An isoleucine exposed on a helix, with a leucine nearby and a run of acidic residues beside them, marks this site on ArsD, the arsenical resistance operon trans-acting repressor from Eubacterium. The binder is an arginine-rich, two-helix minibinder of 84 residues. All structures and binding effects described here are computed, and none has been measured.

Target sequence: MKDETKFEIYEPARMTNEQKEQLRKITPLLDALIERDYSISIFNFATDEEEFLDHPIIGQALIMEGEGLLPITLINGEVKRMGTFPNNAEIGEWLQLNSEELLDILKVFREESGVGCSCGTCC

Starting binder: QQQQRRRRRYRSRRRRRRRREERTERVLSRIFRYIINIFILLLMTKSEEERRRLIRKLKRLIKLYLRLLRTRIRRIREERRRRQ

Co-folded model of the target and the binder:
């Protein structure tokens, strides 16, 4: 199952503040999935311009409409989202993560970030 | 075995340069075709608002084309200097 699902994000060279926040929210999940050998690829227009322009779907979008359609998320080569980053729930759904896997990954992220209660009471 | 590894590395780098050049040619050719198509549409459009939209697209694509072409020429010049 992991080998069959390819998750790709094509990022704009410049992001709005809203897009930066969206990306920050999903980055821990994406990093954890990469460590678990999921097929996660993230490309940025600033560093991978010719790969973007050569891509049959991404390149046409950029040539005809410009960067405004980015970010674009592909699952197995199919466009699933344009203009915004997906959230953690959508990523879990598209990669067919069961509820226990998703909760375990998010639980580890919460503990690592130090967002938990430091005094022994929940915030 | 050291000579074999050097020959493999040299051929691998040559193949990578060839693939990059082929990609750059594909990209430039695709952009050029879009430029031509927009120019043809400009000859046919009657709406001044659509004409302005097409001109904005055309300017953007010509800028992109020239920037990529300049980058390609710079890479070719750099390669020639390294071989001297």
């Amino acid at each position: 199952m992991k080998d069959e699902t390819k998750f790709e994000i094509y990022e704009p060279a410049r992001m709005t503040n809203e897009q930066k926040e969206q990306l920050r929210k999903i980055t821990p999940l994406l990093d954890a999935l990469i460590e678990r050998d999921y097929s996660i690829s993230i490309f940025n227009f600033a560093t991978d311009e010719e790969e973007f322009l050569d891509h049959p779907i991404i390149g046409q979008a950029l040539i005809m409409e410009g960067e405004g359609l980015l970010p674009i998320t592909l699952i197995n080569g199919e466009v699933k989202r344009m203009g915004t980053f997906p959230n953690n729930a959508e990523i879990g759904e598209w990669l067919q993560l069961n509820s226990e896997e998703l909760l375990d990954i998010l639980k580890v992220f919460r503990e690592e970030s130090g967002v938990g209660c430091s005094c022994g009471t929940c915030c | 075995q050291q000579q074999q590894r050097r020959r493999r590395r040299y051929r691998s780098r040559r193949r990578r340069r060839r693939r990059r050049e082929e990609r750059t040619e594909r990209v430039l050719s695709r952009i050029f075709r879009y430029i031509i198509n927009i120019f043809i549409l400009l000859l046919m459009t009657k709406s001044e608002e659509e004409r302005r939209r097409l001109i904005r697209k055309l300017k953007r694509l010509i800028k992109l084309y020239l920037r990529l072409l300049r980058t390609r020429i710079r890479r070719i010049r750099e390669e020639r200097r390294r071989r001297q």

Each round makes one or two swaps in the binder and compares the result with the parent, the best design up to that point.

Round 1 introduces Arg6Tyr/Thr71Arg, in the first and second helix respectively, where neither old residue has a steady target contact. The pair is predicted to improve binding and is carried forward. Tyr6 stays out of the interface, while Arg71 forms salt bridges with target Glu49 and Glu50. That charge pairing is the likelier source of the gain, though the swaps are not tested separately.

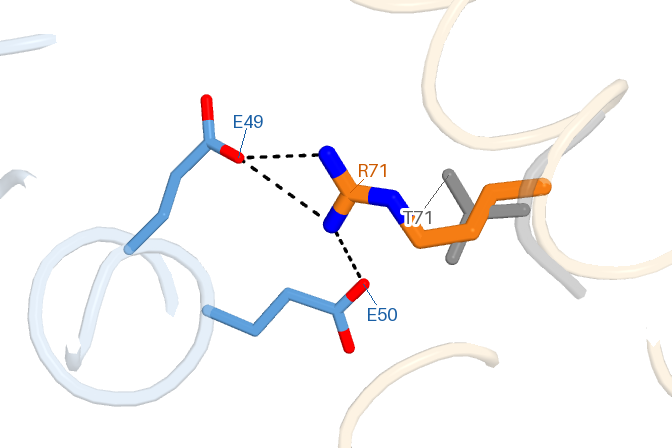
Thr71Arg beside target Glu49 and Glu50, with the old side chain gray, the new one orange and target residues blue. The close-ups each come from a single predicted structure, whose polar contacts are dashed; a bond that most other predictions lack is treated as absent in the text.

Round 2 tries Val27Ile/Arg60Tyr. Val27 rests against target Leu53 and Asp54, and Arg60 hydrogen-bonds to the target backbone at Leu62, Ile63 and Met64. With both swaps included, the binder is expected to fall far short of the parent. Ile27 adds contact with target Glu50, but Tyr60 only grazes target Phe45, the pose shifts, and binder Arg30 loses its hold on target Asp54. Losing Arg60's hydrogen bonds is a plausible cause.

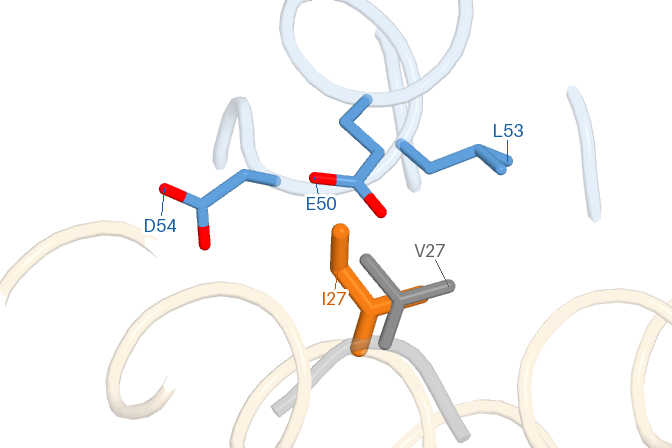
Val27Ile with target Glu50, Leu53 and Asp54.

Round 3 makes Arg9His/Arg30Leu. Arg9 has no lasting contact, whereas Arg30 hydrogen-bonds to the target backbone from Leu53 to His55 and lies against Asp54 and Ile63. The predicted hold loosens sharply, and no reliable pose emerges. Leucine's side chain cannot donate hydrogen bonds, which makes position 30 the likelier culprit.

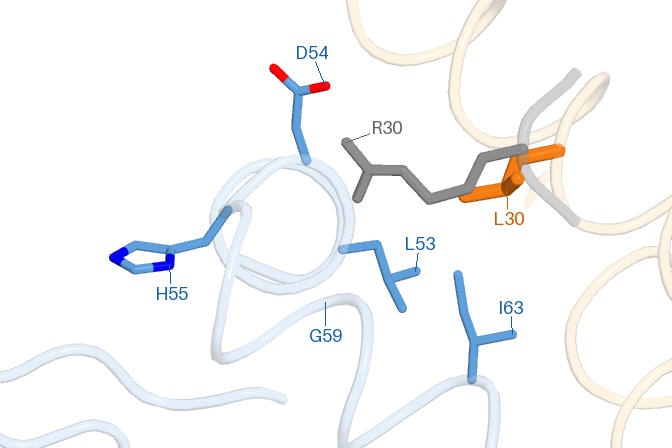
Arg30Leu with target Leu53, Asp54, His55, Gly59 and Ile63.

Round 4 tests Arg20Lys/Leu64Val. Arg20 brushes target Glu50, and binder Leu64 sits against target Leu53. The pair is predicted to impair binding. Lys20 is as peripheral as its predecessor, and Val64 only skims target Glu49 and Leu53. Valine is probably too short to cover the hydrophobic surface, a loss that a new salt bridge from binder Arg23 to target Asp54 does not offset.

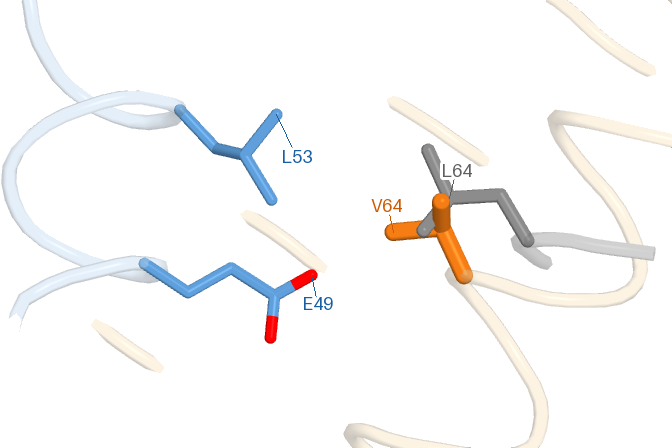
Leu64Val with target Glu49 and Leu53.

Round 5 brings Val27Leu/Ile31Tyr to the first helix, where Val27 meets target Leu53 and Asp54 and Ile31 meets target Ile63. This variant is predicted to outbind the parent and replaces it. Leu27 extends to target Glu50, while Tyr31 covers both Leu53 and Ile63 and hydrogen-bonds to the Leu53 backbone. In the shifted pose, binder Arg30 trades backbone hydrogen bonds for a salt bridge with target Asp54, which binder Arg23 also engages. The larger side chains seem to fill the interface better, although their shares cannot be separated.

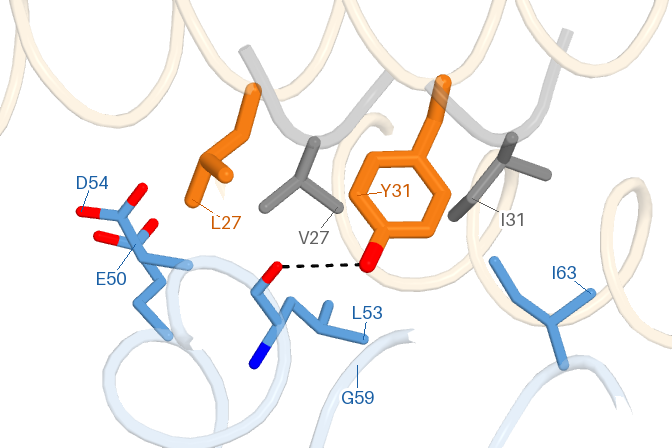
Val27Leu/Ile31Tyr with target Glu50, Leu53, Asp54, Gly59 and Ile63.

Round 6 examines Arg23His/Leu61Phe. Arg23 lies along target Glu50 and forms salt bridges with Glu51 and Asp54, and Leu61 touches target Ile63. With both present, the modelled grip weakens greatly, and the binder cannot be placed with confidence. Histidine is shorter than arginine and mostly uncharged, and phenylalanine may crowd Ile63, so either could be responsible.

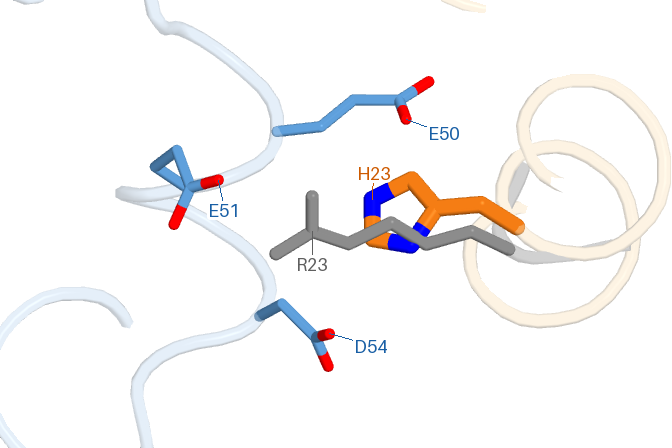
Arg23His, laid onto the parent's pose, with target Glu50, Glu51 and Asp54.

Round 7 applies Arg30Glu/Leu61Lys, replacing a salt-bridge partner of target Asp54 and a hydrophobic neighbor of target Ile63. The pair is predicted to impair binding severely, again leaving no dependable pose. Glu30 would face a like charge, and Lys61 would bring a charge to a nonpolar surface. Both are plausible penalties.

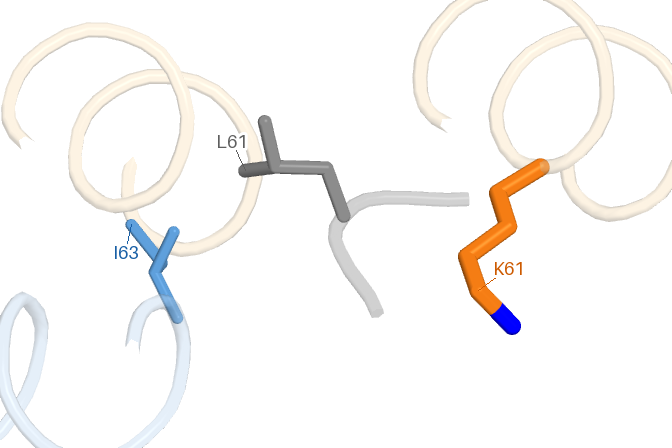
Leu61Lys, laid onto the parent's pose, with target Ile63.

Round 8 makes the single swap Arg71Ile, at the residue bridging target Glu49 and Glu50. As long as it is included, the binder is expected to underperform the parent. Ile71 still touches Glu50 but cannot pair with its charge. The pose shifts, adding some contacts but costing binder Arg23 its salt bridge with target Glu51. This supports a useful role for positive charge at position 71.

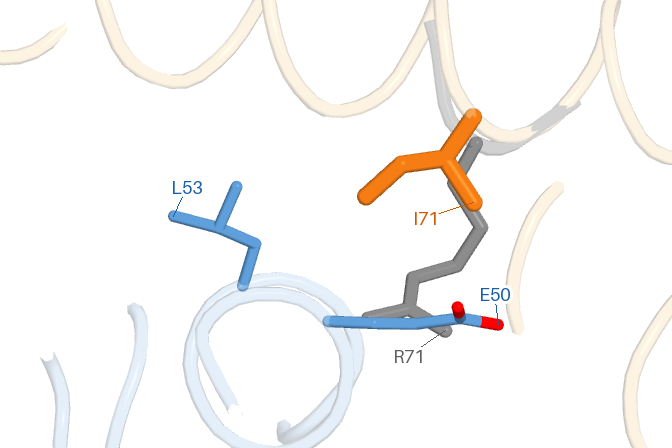
Arg71Ile with target Glu50 and Leu53, the old binder laid onto the new pose.

Round 9 tests Tyr31Phe, removing only the hydroxyl from the ring that covers target Leu53 and Ile63 and bonds to the Leu53 backbone. The predicted hold loosens drastically. Phe31 keeps both hydrophobic contacts but lacks the hydrogen bond, and in the altered pose binder Arg71 parts from target Glu50. The hydroxyl appears to fix the binder's position in a way the ring alone cannot.

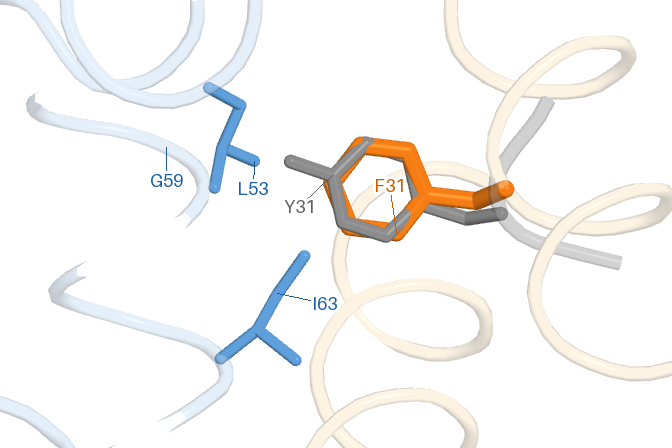
Tyr31Phe with target Leu53, Gly59 and Ile63.

Round 10 introduces Thr24Ala, at a first-helix residue that hydrogen-bonds to target Glu50. The swap is predicted to improve binding and joins the parent. Ala24 hardly reaches Glu50, but the binder resettles: its Arg23 and Arg67 bond to the target backbone at Glu50 and Phe45 respectively, and its Leu64 gains target Ile63. In exchange, binder Leu27 leaves target Leu53, and Arg71 loses its salt bridge with Glu50. The small, helix-favoring alanine may permit a better overall fit, worth more than threonine's hydrogen bond.

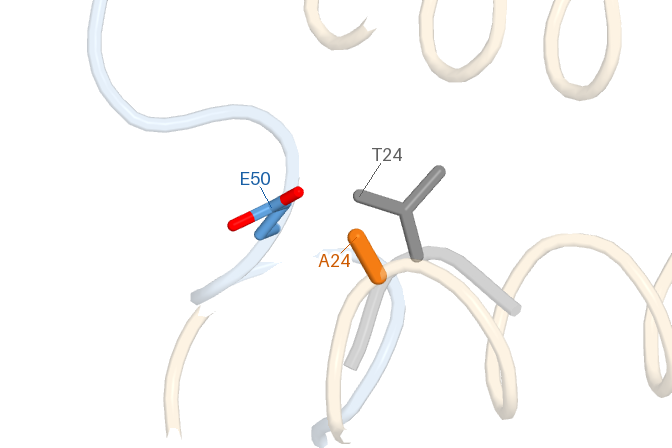
Thr24Ala with target Glu50.

Round 11 tries Arg11Ala/Leu64Tyr. Arg11 makes no steady contact, and Leu64 now lies against target Leu53, Leu62 and Ile63. The variant is expected to track the parent closely and is not kept. Ala11 remains outside the interface. Tyr64 retains leucine's partners, adds target Phe45 and hydrogen-bonds to the Leu62 backbone, and binder Lys63 pairs with target Glu67. The contacts do not explain why these additions yield no gain.

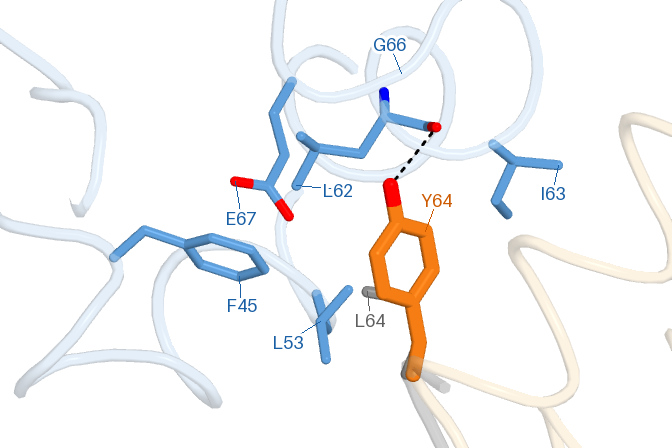
Leu64Tyr with target Phe45, Leu53, Leu62, Ile63, Gly66 and Glu67.

Round 12 combines Gln3Pro/Leu64Tyr, changing a noncontacting residue near the binder's N-terminus along with the same hydrophobic contact. The modelled hold stays about the same, and the parent stands. Pro3 has no steady partner, and Tyr64 repeats its previous contacts, suggesting that there is room for a ring here.

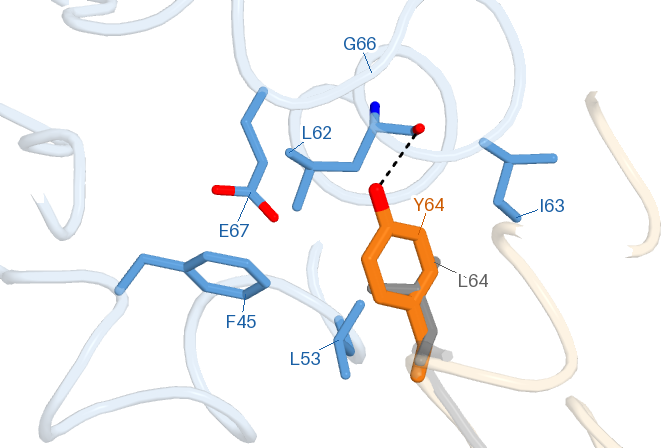
Leu64Tyr in round 12, with target Phe45, Leu53, Leu62, Ile63, Gly66 and Glu67.

Round 13 makes Ser12Ala/Leu64Tyr, pairing the swap at the hydrophobic patch with another at a noncontacting position. Predicted binding does not move appreciably, so neither is retained. Ala12 stays clear of the target, and Tyr64 sits as before. Across these backgrounds, tyrosine looks tolerated but no better than leucine.

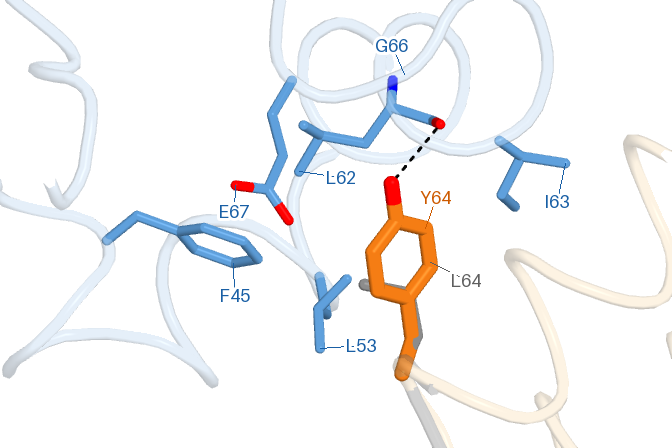
Leu64Tyr in round 13, with target Phe45, Leu53, Leu62, Ile63, Gly66 and Glu67.

Round 14 tests Arg8Ser, early in the first helix, where arginine has no steady partner. The binder is expected to match the parent, which remains in place. Ser8 makes no contact either, so charge away from the acidic site seems to matter little.

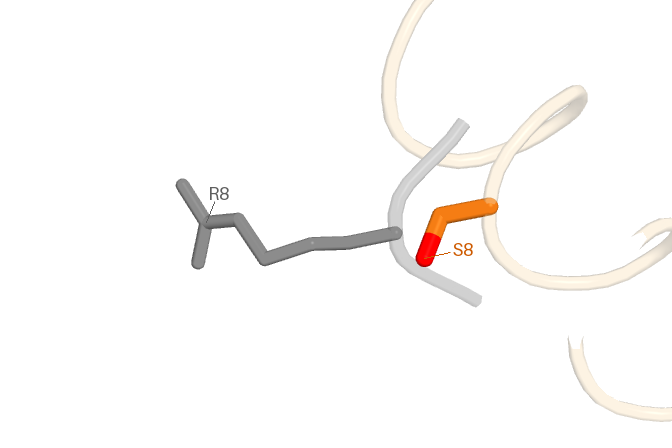
Arg8Ser, with no target residue close enough to be drawn.

Round 15 examines Tyr31Phe/Tyr34Trp. Both tyrosines touch target Ile63, and Tyr31 also covers Leu53 and bonds to its backbone. With these swaps present, the predicted hold loosens greatly, and no trustworthy pose is found. Tyr31Phe was already very costly alone, so the effect of the bulkier Trp34 remains unknown.

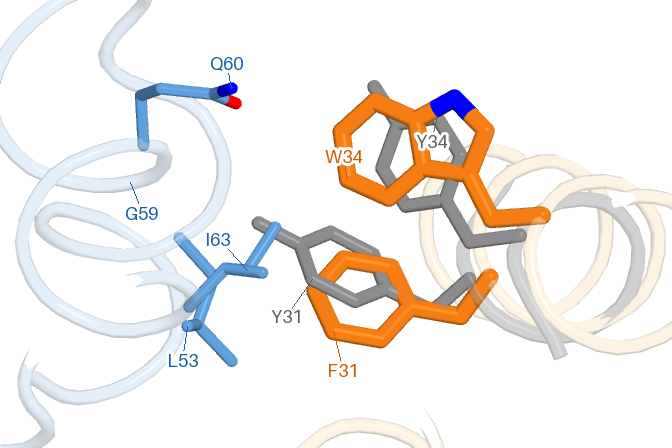
Tyr31Phe/Tyr34Trp with target Leu53, Gly59, Gln60 and Ile63.

Round 16 isolates Gln3Pro, at a residue with no lasting target contact. It is predicted to leave binding essentially unchanged and is not adopted. Pro3 stays off the target, although binder Arg26 gains a salt bridge with target Asp54. Proline is probably tolerated because so little helix precedes it.

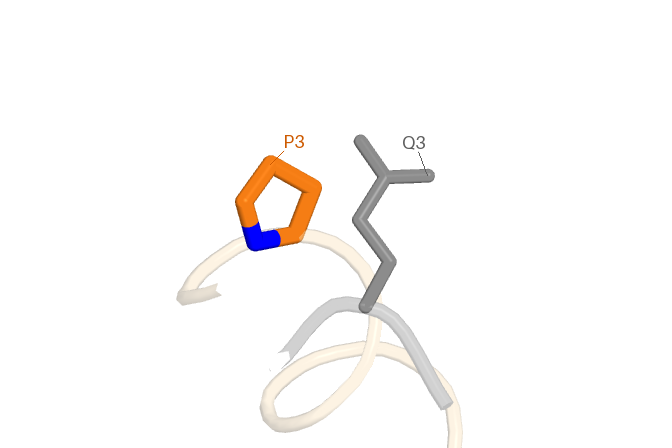
Gln3Pro, the old binder laid onto the new pose, with no target residue close enough to be drawn.

The best design overall is the round 10 variant, carrying Arg6Tyr/Thr24Ala/Val27Leu/Ile31Tyr/Thr71Arg. It is predicted to bind far better than the starting design, with a confidently modelled interface.

Final binder: QQQQRYRRRYRSRRRRRRRREERAERLLSRYFRYIINIFILLLMTKSEEERRRLIRKLKRLIKLYLRLLRRRIRRIREERRRRQ

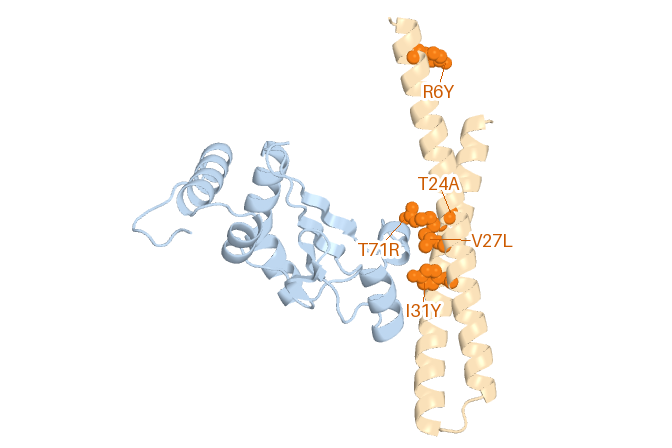
The whole final complex, with the target pale blue, the binder pale orange and side chains that differ from the start shown as orange spheres.

For this target, the predictions favor a hydrophobic center flanked by arginines. Target Leu53 and Ile63 are covered by binder Tyr31, Tyr34, Leu61, Leu64 and Leu68. Position 31 has the clearest requirement, a tyrosine whose hydroxyl reaches the Leu53 backbone. Position 64 accepts leucine or tyrosine, while leucine at 27 and a small alanine at 24 suit the approach to target Glu50. Binder arginines at 23, 30, 67, 71 and 75 pair with target Glu49, Glu50, Glu51 and Asp54, and binder Arg60 bonds to the target backbone at Ile63 and Met64.

The predictions argue most directly against phenylalanine at binder position 31 and isoleucine at 71. On the weaker evidence of paired swaps, they also disfavor replacing the arginines at 23, 30 or 60, placing lysine or phenylalanine at 61, and shortening 64 to valine. Swaps near the binder's N-terminus appear to offer little.